# Side-chain swaps in a minibinder against a tetratricopeptide repeat-containing protein

How can a binder cover a greasy patch that has charges all around it? The site on this target, a tetratricopeptide repeat-containing protein from Actinomycetes, posed that problem. Leucine, phenylalanine and methionine lay on a helical surface among arginines and acidic residues, with a tyrosine on a nearby loop. Burying nonpolar groups is generally favorable, but taking water from a charge is costly unless a partner replaces it.

Target sequence: MTQPYESDLHSDYLRADLFFSMGQPVEAARVLEPLVAAEPGNEAALELLARSYFGSAQLQRAEDALRRLVELAPANGWARRALARTLERQSRGEEAVPHHRMADALGAE

The starting design was a helical minibinder of 83 residues: SDIDIDKMTEAERLRLFRELLQKRLEQAQGNEEASADIRLMLRFAEQGMEVVAANEAGKPYTEREEYRLEKFRERLQYLLDQL

Predicted structure:
Amino acid sequence: MTQPYESDLHSDYLRADLFFSMGQPVEAARVLEPLVAAEPGNEAALELLARSYFGSAQLQRAEDALRRLVELAPANGWARRALARTLERQSRGEEAVPHHRMADALGAE
Amino acid sequence: SDIDIDKMTEAERLRLFRELLQKRLEQAQGNEEASADIRLMLRFAEQGMEVVAANEAGKPYTEREEYRLEKFRERLQYLLDQL
């Protein structure tokens, strides 16, 4: 039987994706937090969480998520660039420089 | 069931999406977190219907509107696959 509420992890991801696309990054992050806790290796969910934190100006949480994403997916150039930009928004631009250089080396925009 | 959303207009897709969400809301009675999420998605569907109505009256979709409609379609397909 179908569940009265969508509780599987794929459904959670799709719901967060919709919320994010509709300009609701706070709600997207809320849905993603338990998903990422349940699947720490889910790169797509962690990236959407990082985008959601960044989009809602939760900059320390965005930084934490992006550092986890960089460890999970070292070749993800977007994550390196996003980490650098997140540090800059926290007035920590000198710390951002090596992340920008790595993003450049990975071909990230 | 055997619904092919690729043959539907955007307006038909959003009306079906709303209908399925309304049934899910009835099933979620007593679950406040689930109900709040479904109500938020229903508000998104209503906003999408306004965008589609404007398009049917001659306004081109913006890139953001097209992106959002694609996300509605993906979510609608997921709900249909669960039937």

All structures and binding outcomes here were inferred by computation, and none was measured. Each trial made one swap in the binder and compared the result with the reference, the best design up to that point.

## Trial 1: Asp37Asn

The binder bearing Asp37Asn was predicted to stick to the target less well than the reference, the starting design. On binder helix 2, Asp37 had formed salt bridges with target Arg15 and Arg30, hydrogen-bonded to Tyr5 and rested against Phe19. Asparagine has nearly the same shape but no charge, so the loss probably reflected weaker attraction to the arginines. The variant could not be placed reliably, leaving its contacts unknown, and the swap was dropped.

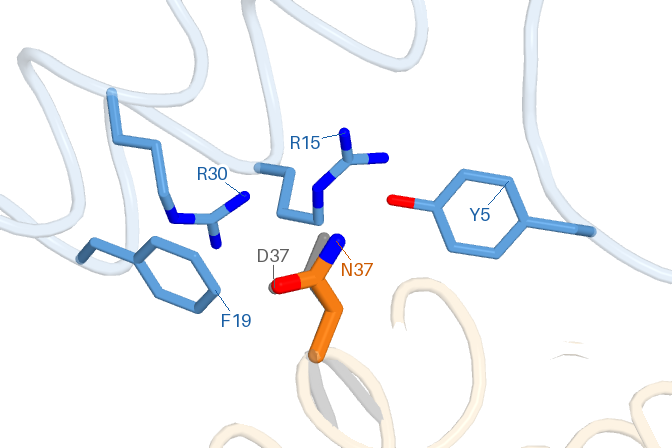
Asp37Asn laid onto the reference pose, with the old side chain gray, the new one orange, and target Tyr5, Arg15, Phe19 and Arg30 blue. Throughout, dashed lines are the polar contacts of just the one model drawn; the text goes by what most predictions agree on, which may be fewer bonds.

## Trial 2: Arg24Lys

Given Arg24Lys, the binder was expected to bind much as before. Arg24, on helix 1, had made a salt bridge with target Glu6, whereas lysine found no lasting partner. Binder Asp37 also lost its hydrogen bond to target Tyr5. Apparently these interactions offered little net benefit. The reference kept Arg24.

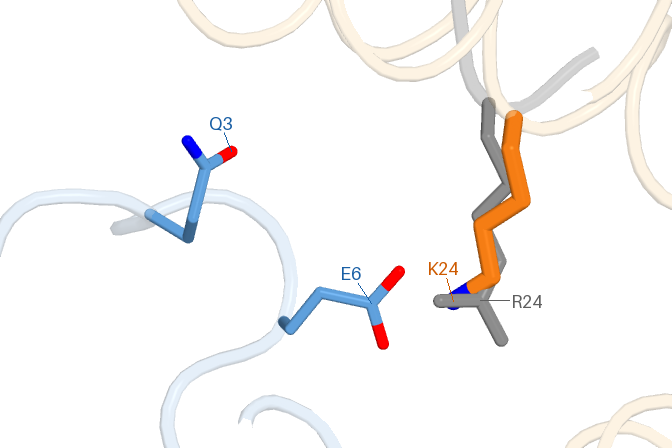
Arg24Lys, with target Gln3 and Glu6.

## Trial 3: Arg68Val

For the Arg68Val variant, computed binding was on par with the reference. Arg68, on helix 3, had hydrogen-bonded to the backbone of target Ser21 and leaned on Met22. Valine kept only the Met22 contact, but binder Arg64 took over the backbone bond, which may have compensated. The bond from binder Asp37 to target Tyr5 disappeared again. The swap was not kept.

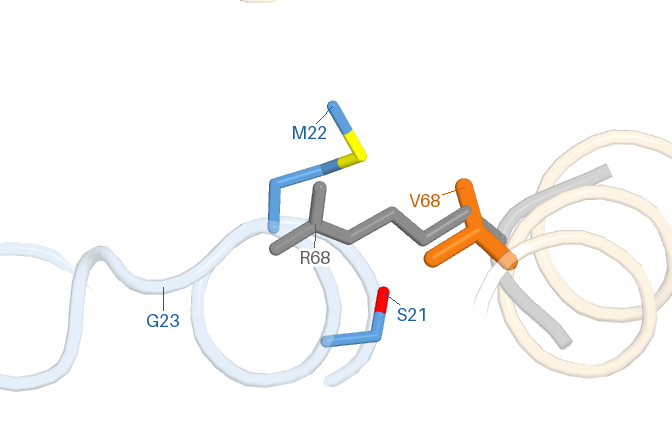
Arg68Val, with target Ser21, Met22 and Gly23.

## Trial 4: Arg24Glu

Once Arg24Glu was made, the binder was predicted to grip far more tightly than the reference. Position 24 gave up its salt bridge with target Glu6 and instead lay against Tyr5 and hydrogen-bonded to it. Binder Ala28 also met that tyrosine, and binder Glu33 settled against target Arg30. In exchange, binder Asp37 lost its bond to target Tyr5, binder Phe44 left target Leu18, and binder Arg75 lost its salt bridge with target Glu6.

Since lysine had matched arginine, a reasonable inference was that an acid suited this spot better than either base: it could accept a hydrogen bond from the tyrosine and complement the nearby target Arg15. This variant became the reference.

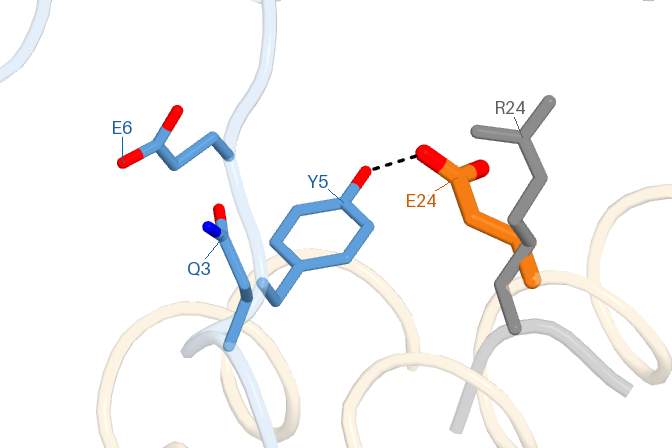
Arg24Glu, with target Gln3, Tyr5 and Glu6.

## Trial 5: Met41Trp

With Met41Trp, the modelled association deteriorated sharply. Met41 had reached from helix 2 to target Arg15, Leu18 and Phe19, at the middle of the site. No dependable arrangement emerged for the variant, but a rigid indole was plausibly too large for a space that flexible methionine had fitted. The reference kept Met41.

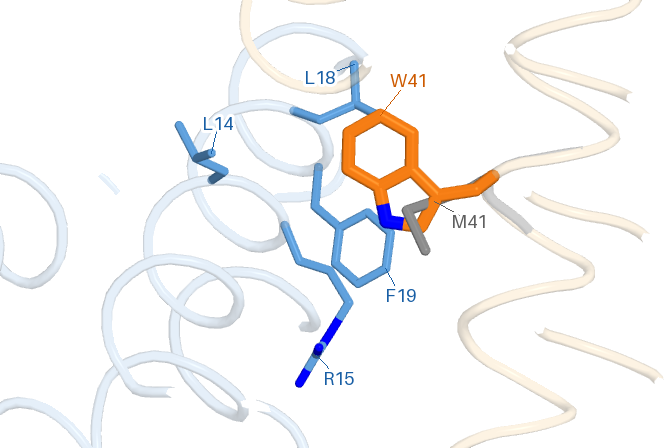
Met41Trp laid onto the reference pose, with target Leu14, Arg15, Leu18 and Phe19.

## Trial 6: Tyr78Glu

The binder carrying Tyr78Glu was computed to stick less well than the reference. Tyr78, on helix 3, had hydrogen-bonded to target Asp8 and covered His10, Ser11 and Leu14. Glutamate still touched Ser11 and Leu14, but it left His10 and put a negative charge beside Asp8. Repulsion and reduced coverage probably both contributed.

Elsewhere, binder Glu24 lost its hydrogen bond to target Tyr5, and binder Ala28 drew away from that ring. New contacts from binder Phe17 to target Leu18 and from binder Gln82 to target Ser11 evidently did not compensate. The swap was set aside.

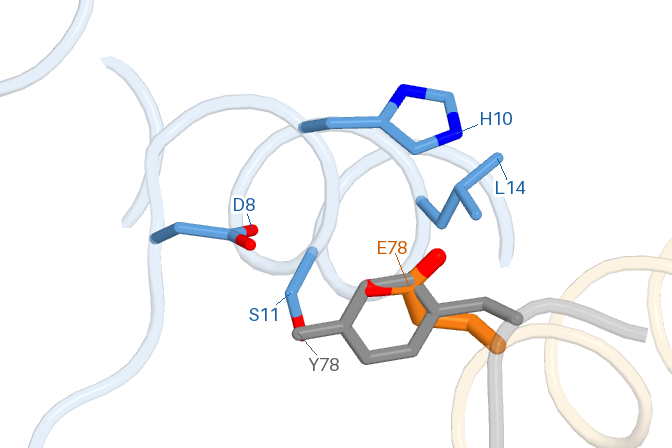
Tyr78Glu, with target Asp8, His10, Ser11 and Leu14.

## Trial 7: Glu50Lys

After Glu50Lys, the binder was predicted to bind about as readily as before. Neither side chain at this helix 2 position engaged the target consistently, which probably explained why a charge reversal mattered so little. Binder Phe44 regained its contact with target Leu18, but the reference stayed as it was.

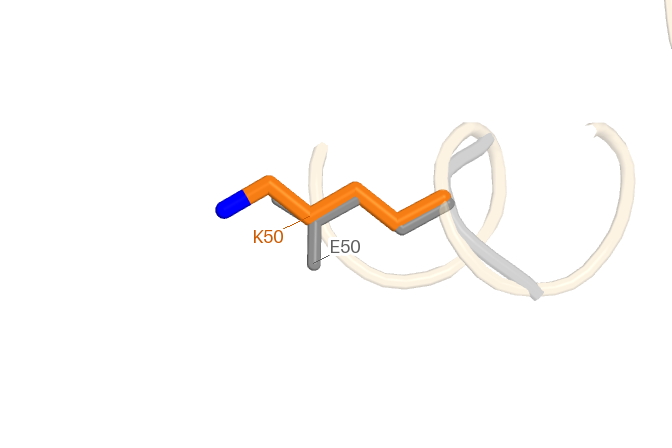
Glu50Lys, with no target residue near enough to be drawn.

## Trial 8: Ala28Ser

The Ala28Ser variant was assessed next, and its modelled binding was level with that of the reference. Alanine and serine each rested against target Tyr5 from helix 1. The added hydroxyl gained no hydrogen bond to the target, so either small side chain appeared sufficient. Ala28 was retained.

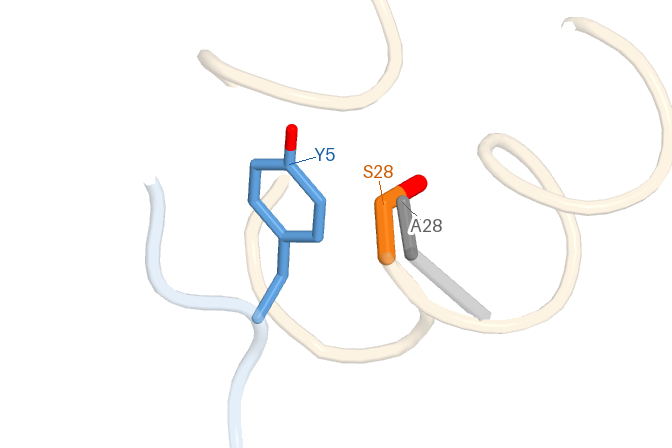
Ala28Ser, with target Tyr5.

## Trial 9: Leu80Val

Once Leu80Val was in place, the binder was expected to grip more tightly than the reference. Neither leucine nor valine at this helix 3 position maintained contact with the target, so the contacts did not explain the gain. An effect on the binder's own helix packing was one untested possibility. The swap joined Arg24Glu in the new reference.

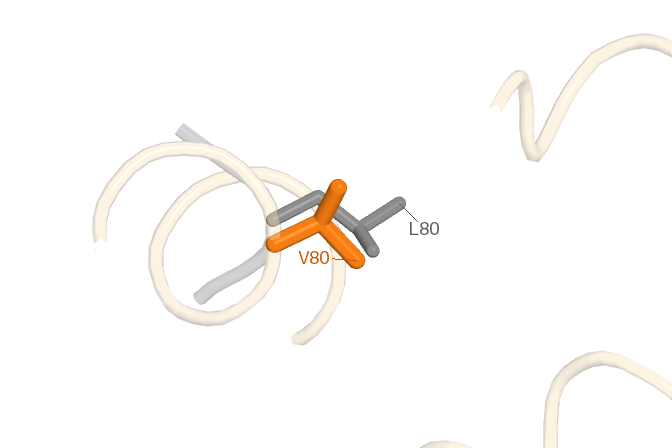
Leu80Val, with no target residue close enough to show.

## Trial 10: Arg68Gln

With Arg68Gln, the predicted association seemed to hold. Glutamine reproduced arginine's hydrogen bond to the backbone of target Ser21 and its packing against Ser21 and Met22. Together with the valine result, this suggested that position 68 had no need of a positive charge. The reference was unchanged.

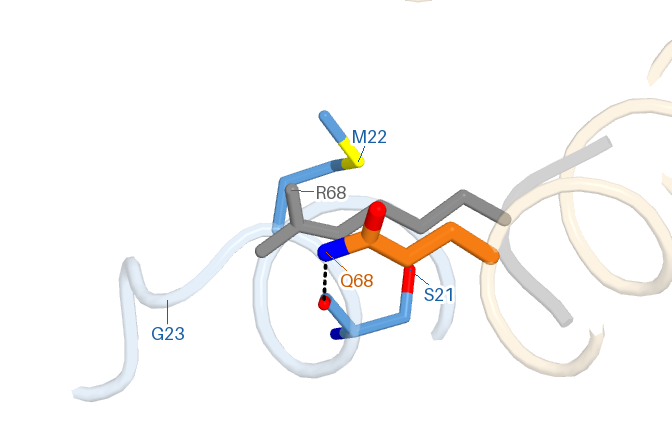
Arg68Gln, with target Ser21, Met22 and Gly23.

## Trial 11: Ala34Val

The binder bearing Ala34Val was modelled as sticking about as well as the reference. Like alanine, valine touched target Tyr5 from helix 2. There seemed to be room for its extra methyl groups, but they reached no new partner, and the swap was not carried forward.

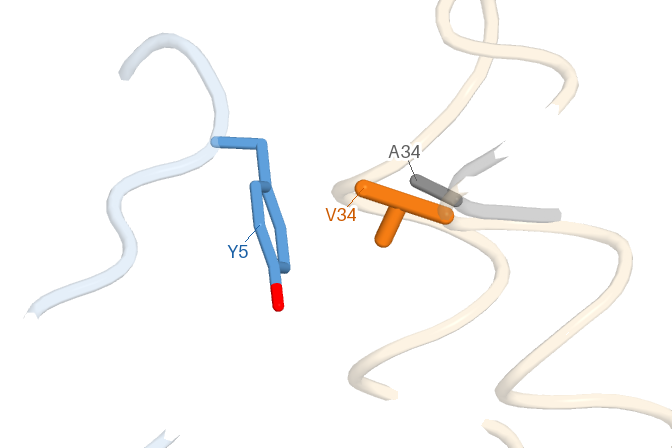
Ala34Val, with target Tyr5.

## Trial 12: Asp37Asn

Given Asp37Asn, this time on the Arg24Glu + Leu80Val reference, the binder was predicted to bind far less readily. Asparagine stayed against target Phe19, but aspartate's salt bridges with target Arg15 and Arg30 gave way to a hydrogen bond with Arg15. Binder Glu33 also lost its packing and salt bridge with target Arg30.

As in trial 1, a neutral amide seemed a poor substitute for the carboxylate. Attraction to the arginines apparently outweighed any repulsion from nearby target Glu27, and Asp37 stayed.

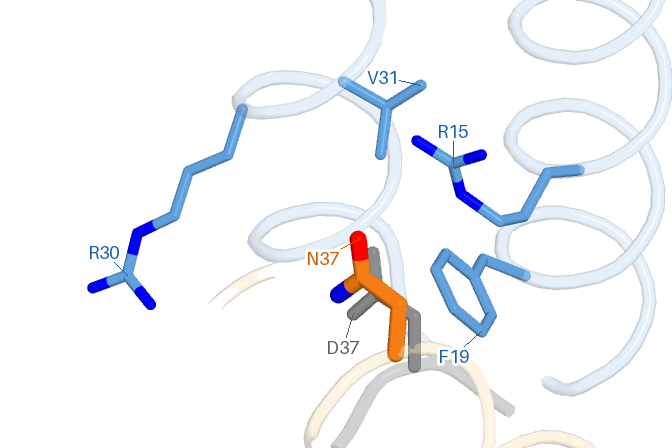
Asp37Asn, with target Arg15, Phe19, Arg30 and Val31.

## Trial 13: Met41Ile

For the Met41Ile variant, computed binding was comparable to that of the reference. Isoleucine met target Arg15, Leu18 and Phe19 just as methionine had, although binder Arg68 no longer pressed against target Ser21. The position thus accepted a branched side chain of similar volume, supporting the idea that tryptophan had been too bulky. The swap was not adopted.

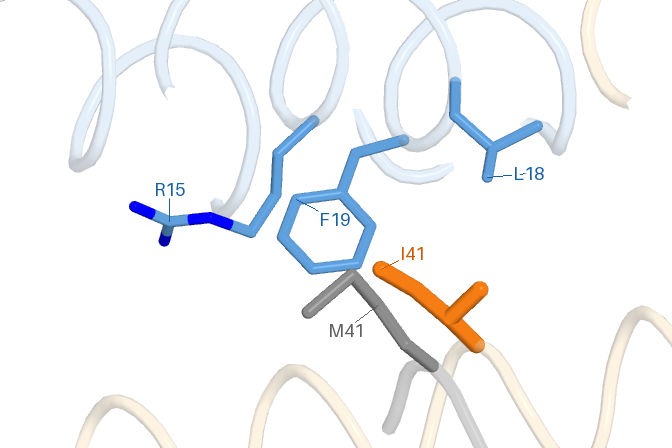
Met41Ile, with target Arg15, Leu18 and Phe19.

## Trial 14: Tyr78Ile

Once Tyr78Ile was made, the predicted grip was far looser than that of the reference. Tyrosine had spanned target Asp8, His10, Ser11 and Leu14, while isoleucine reached only Leu14. Binder Arg75 also lost its hydrogen bond to the backbone of target Ser11, and binder Ala28 parted from target Tyr5. Neither an acid nor an aliphatic group had replaced the tyrosine, suggesting that the reach and broad face of its ring mattered. Tyr78 remained.

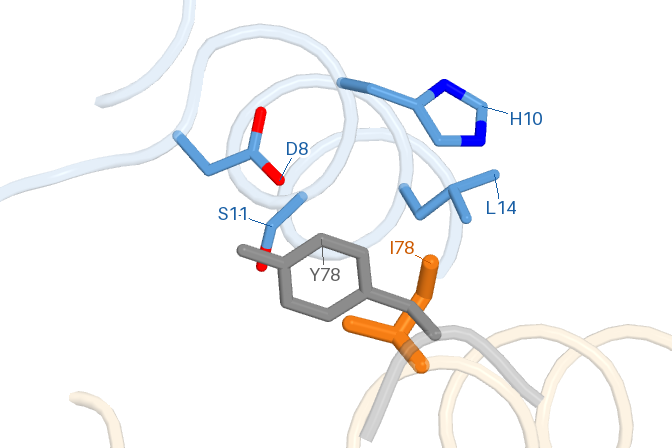
Tyr78Ile, with target Asp8, His10, Ser11 and Leu14.

## Trial 15: Leu40Trp

With Leu40Trp, the computed association weakened greatly. Leu40, on helix 2, had rested on target Phe19. Tryptophan kept that contact and added target Gln24, but binder Met41 lost touch with Phe19, and binder Phe44 with Phe19 and Gln24. The large ring probably crowded its neighbors off the target, showing how one residue can gain contact at the expense of the whole interface. The swap was discarded.

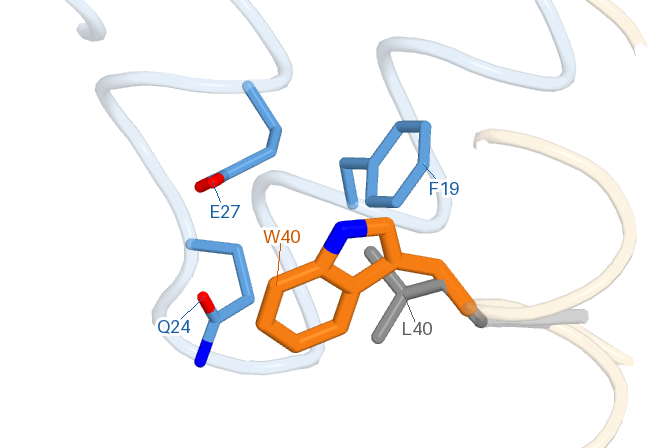
Leu40Trp, with target Phe19, Gln24 and Glu27.

## Trial 16: Met41Glu

The binder bearing Met41Glu was predicted to stick better than the reference. Glutamate gave up methionine's contact with target Leu18, but still lay along Arg15 and Phe19 and added a salt bridge with Arg15. That arginine also paired with binder Glu24 and lost its salt bridge with binder Asp37. Farther off, binder Leu40 reached target Glu27 and binder Gln47 reached target Met22, while binder Arg75 lost its bond to the backbone of target Ser11.

Glutamate plausibly fitted the space as methionine and isoleucine had, while supplying a complementary charge that they lacked. This variant became the reference.

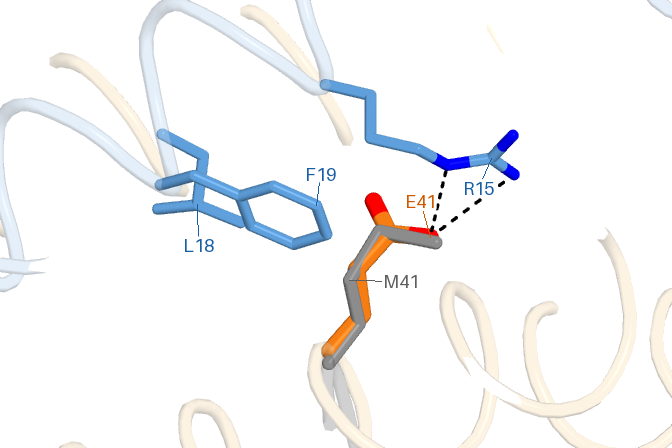
Met41Glu, with target Arg15, Leu18 and Phe19.

## Trial 17: Phe44Met

After Phe44Met, the binder was expected to bind much as before. From helix 2, phenylalanine had covered target Phe19, Met22 and Gln24. Methionine did the same and also reached Leu18, so nonpolar coverage seemed to count for more here than aromaticity. The reference kept Phe44.

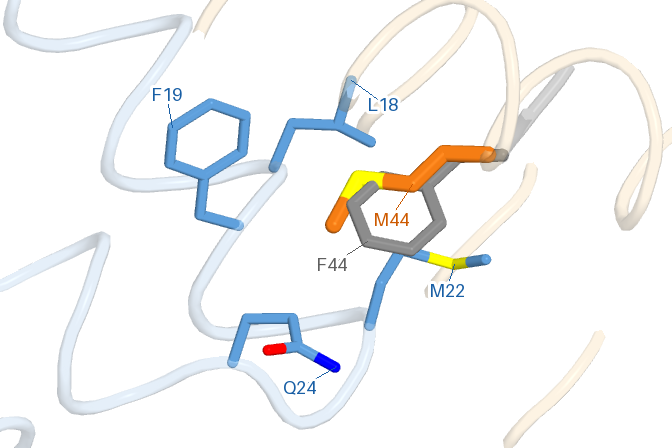
Phe44Met, with target Leu18, Phe19, Met22 and Gln24.

## Trial 18: Glu24Trp

When the Glu24Trp variant was assessed, its predicted binding was far weaker than that of the reference. Glu24 had packed against and hydrogen-bonded to target Tyr5 while pairing with target Arg15. The variant's placement was too uncertain to reveal new contacts, but tryptophan could not supply the negative charge, and its bulk may have interfered as well. Glu24 was kept.

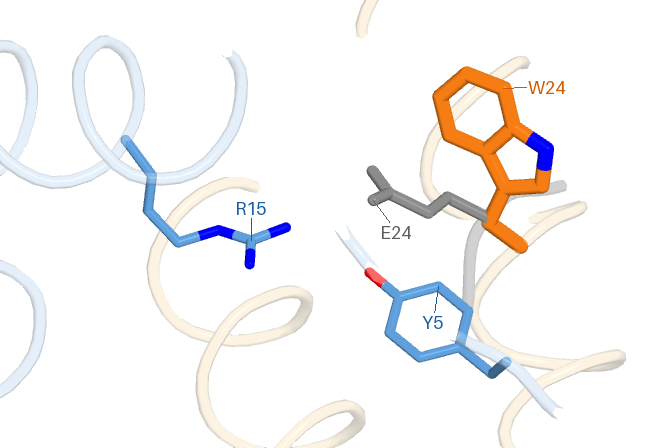
Glu24Trp laid onto the reference pose, with target Tyr5 and Arg15.

## Arg24Glu + Met41Glu + Leu80Val

The best design overall carried Arg24Glu + Met41Glu + Leu80Val. It was predicted to bind far better than the starting design, and its interface was modelled with confidence.

Final sequence: SDIDIDKMTEAERLRLFRELLQKELEQAQGNEEASADIRLELRFAEQGMEVVAANEAGKPYTEREEYRLEKFRERLQYLVDQL

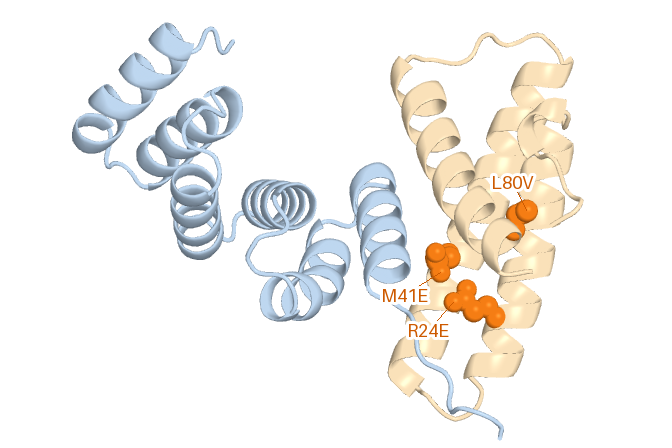
The whole final complex, with the target pale blue, the binder pale orange, and the side chains changed by Arg24Glu + Met41Glu + Leu80Val as orange spheres.

## What this target wanted from a binder

The predictions favored acids facing the target's arginines. Binder Glu24 and Glu41 paired with target Arg15, binder Glu33 and Asp37 paired with target Arg30, and Glu24 also held target Tyr5. Basic residues at binder position 24 and a neutral amide at 37 fared worse than the acids.

Around target Phe19 and Met22, the predictions favored moderate nonpolar bulk, with leucine at binder position 40 and phenylalanine or methionine at 44. At binder position 78 they favored tyrosine, spread across target Asp8, His10, Ser11 and Leu14, over glutamate or isoleucine. Valine was preferred to leucine at binder position 80, for reasons the contacts did not reveal.

Binder positions 28, 34, 50 and 68 tolerated the swaps tried. The changes to avoid, according to the predictions, were removing the charge at 37, giving up the ring at 78, and placing tryptophan at 24, 40 or 41.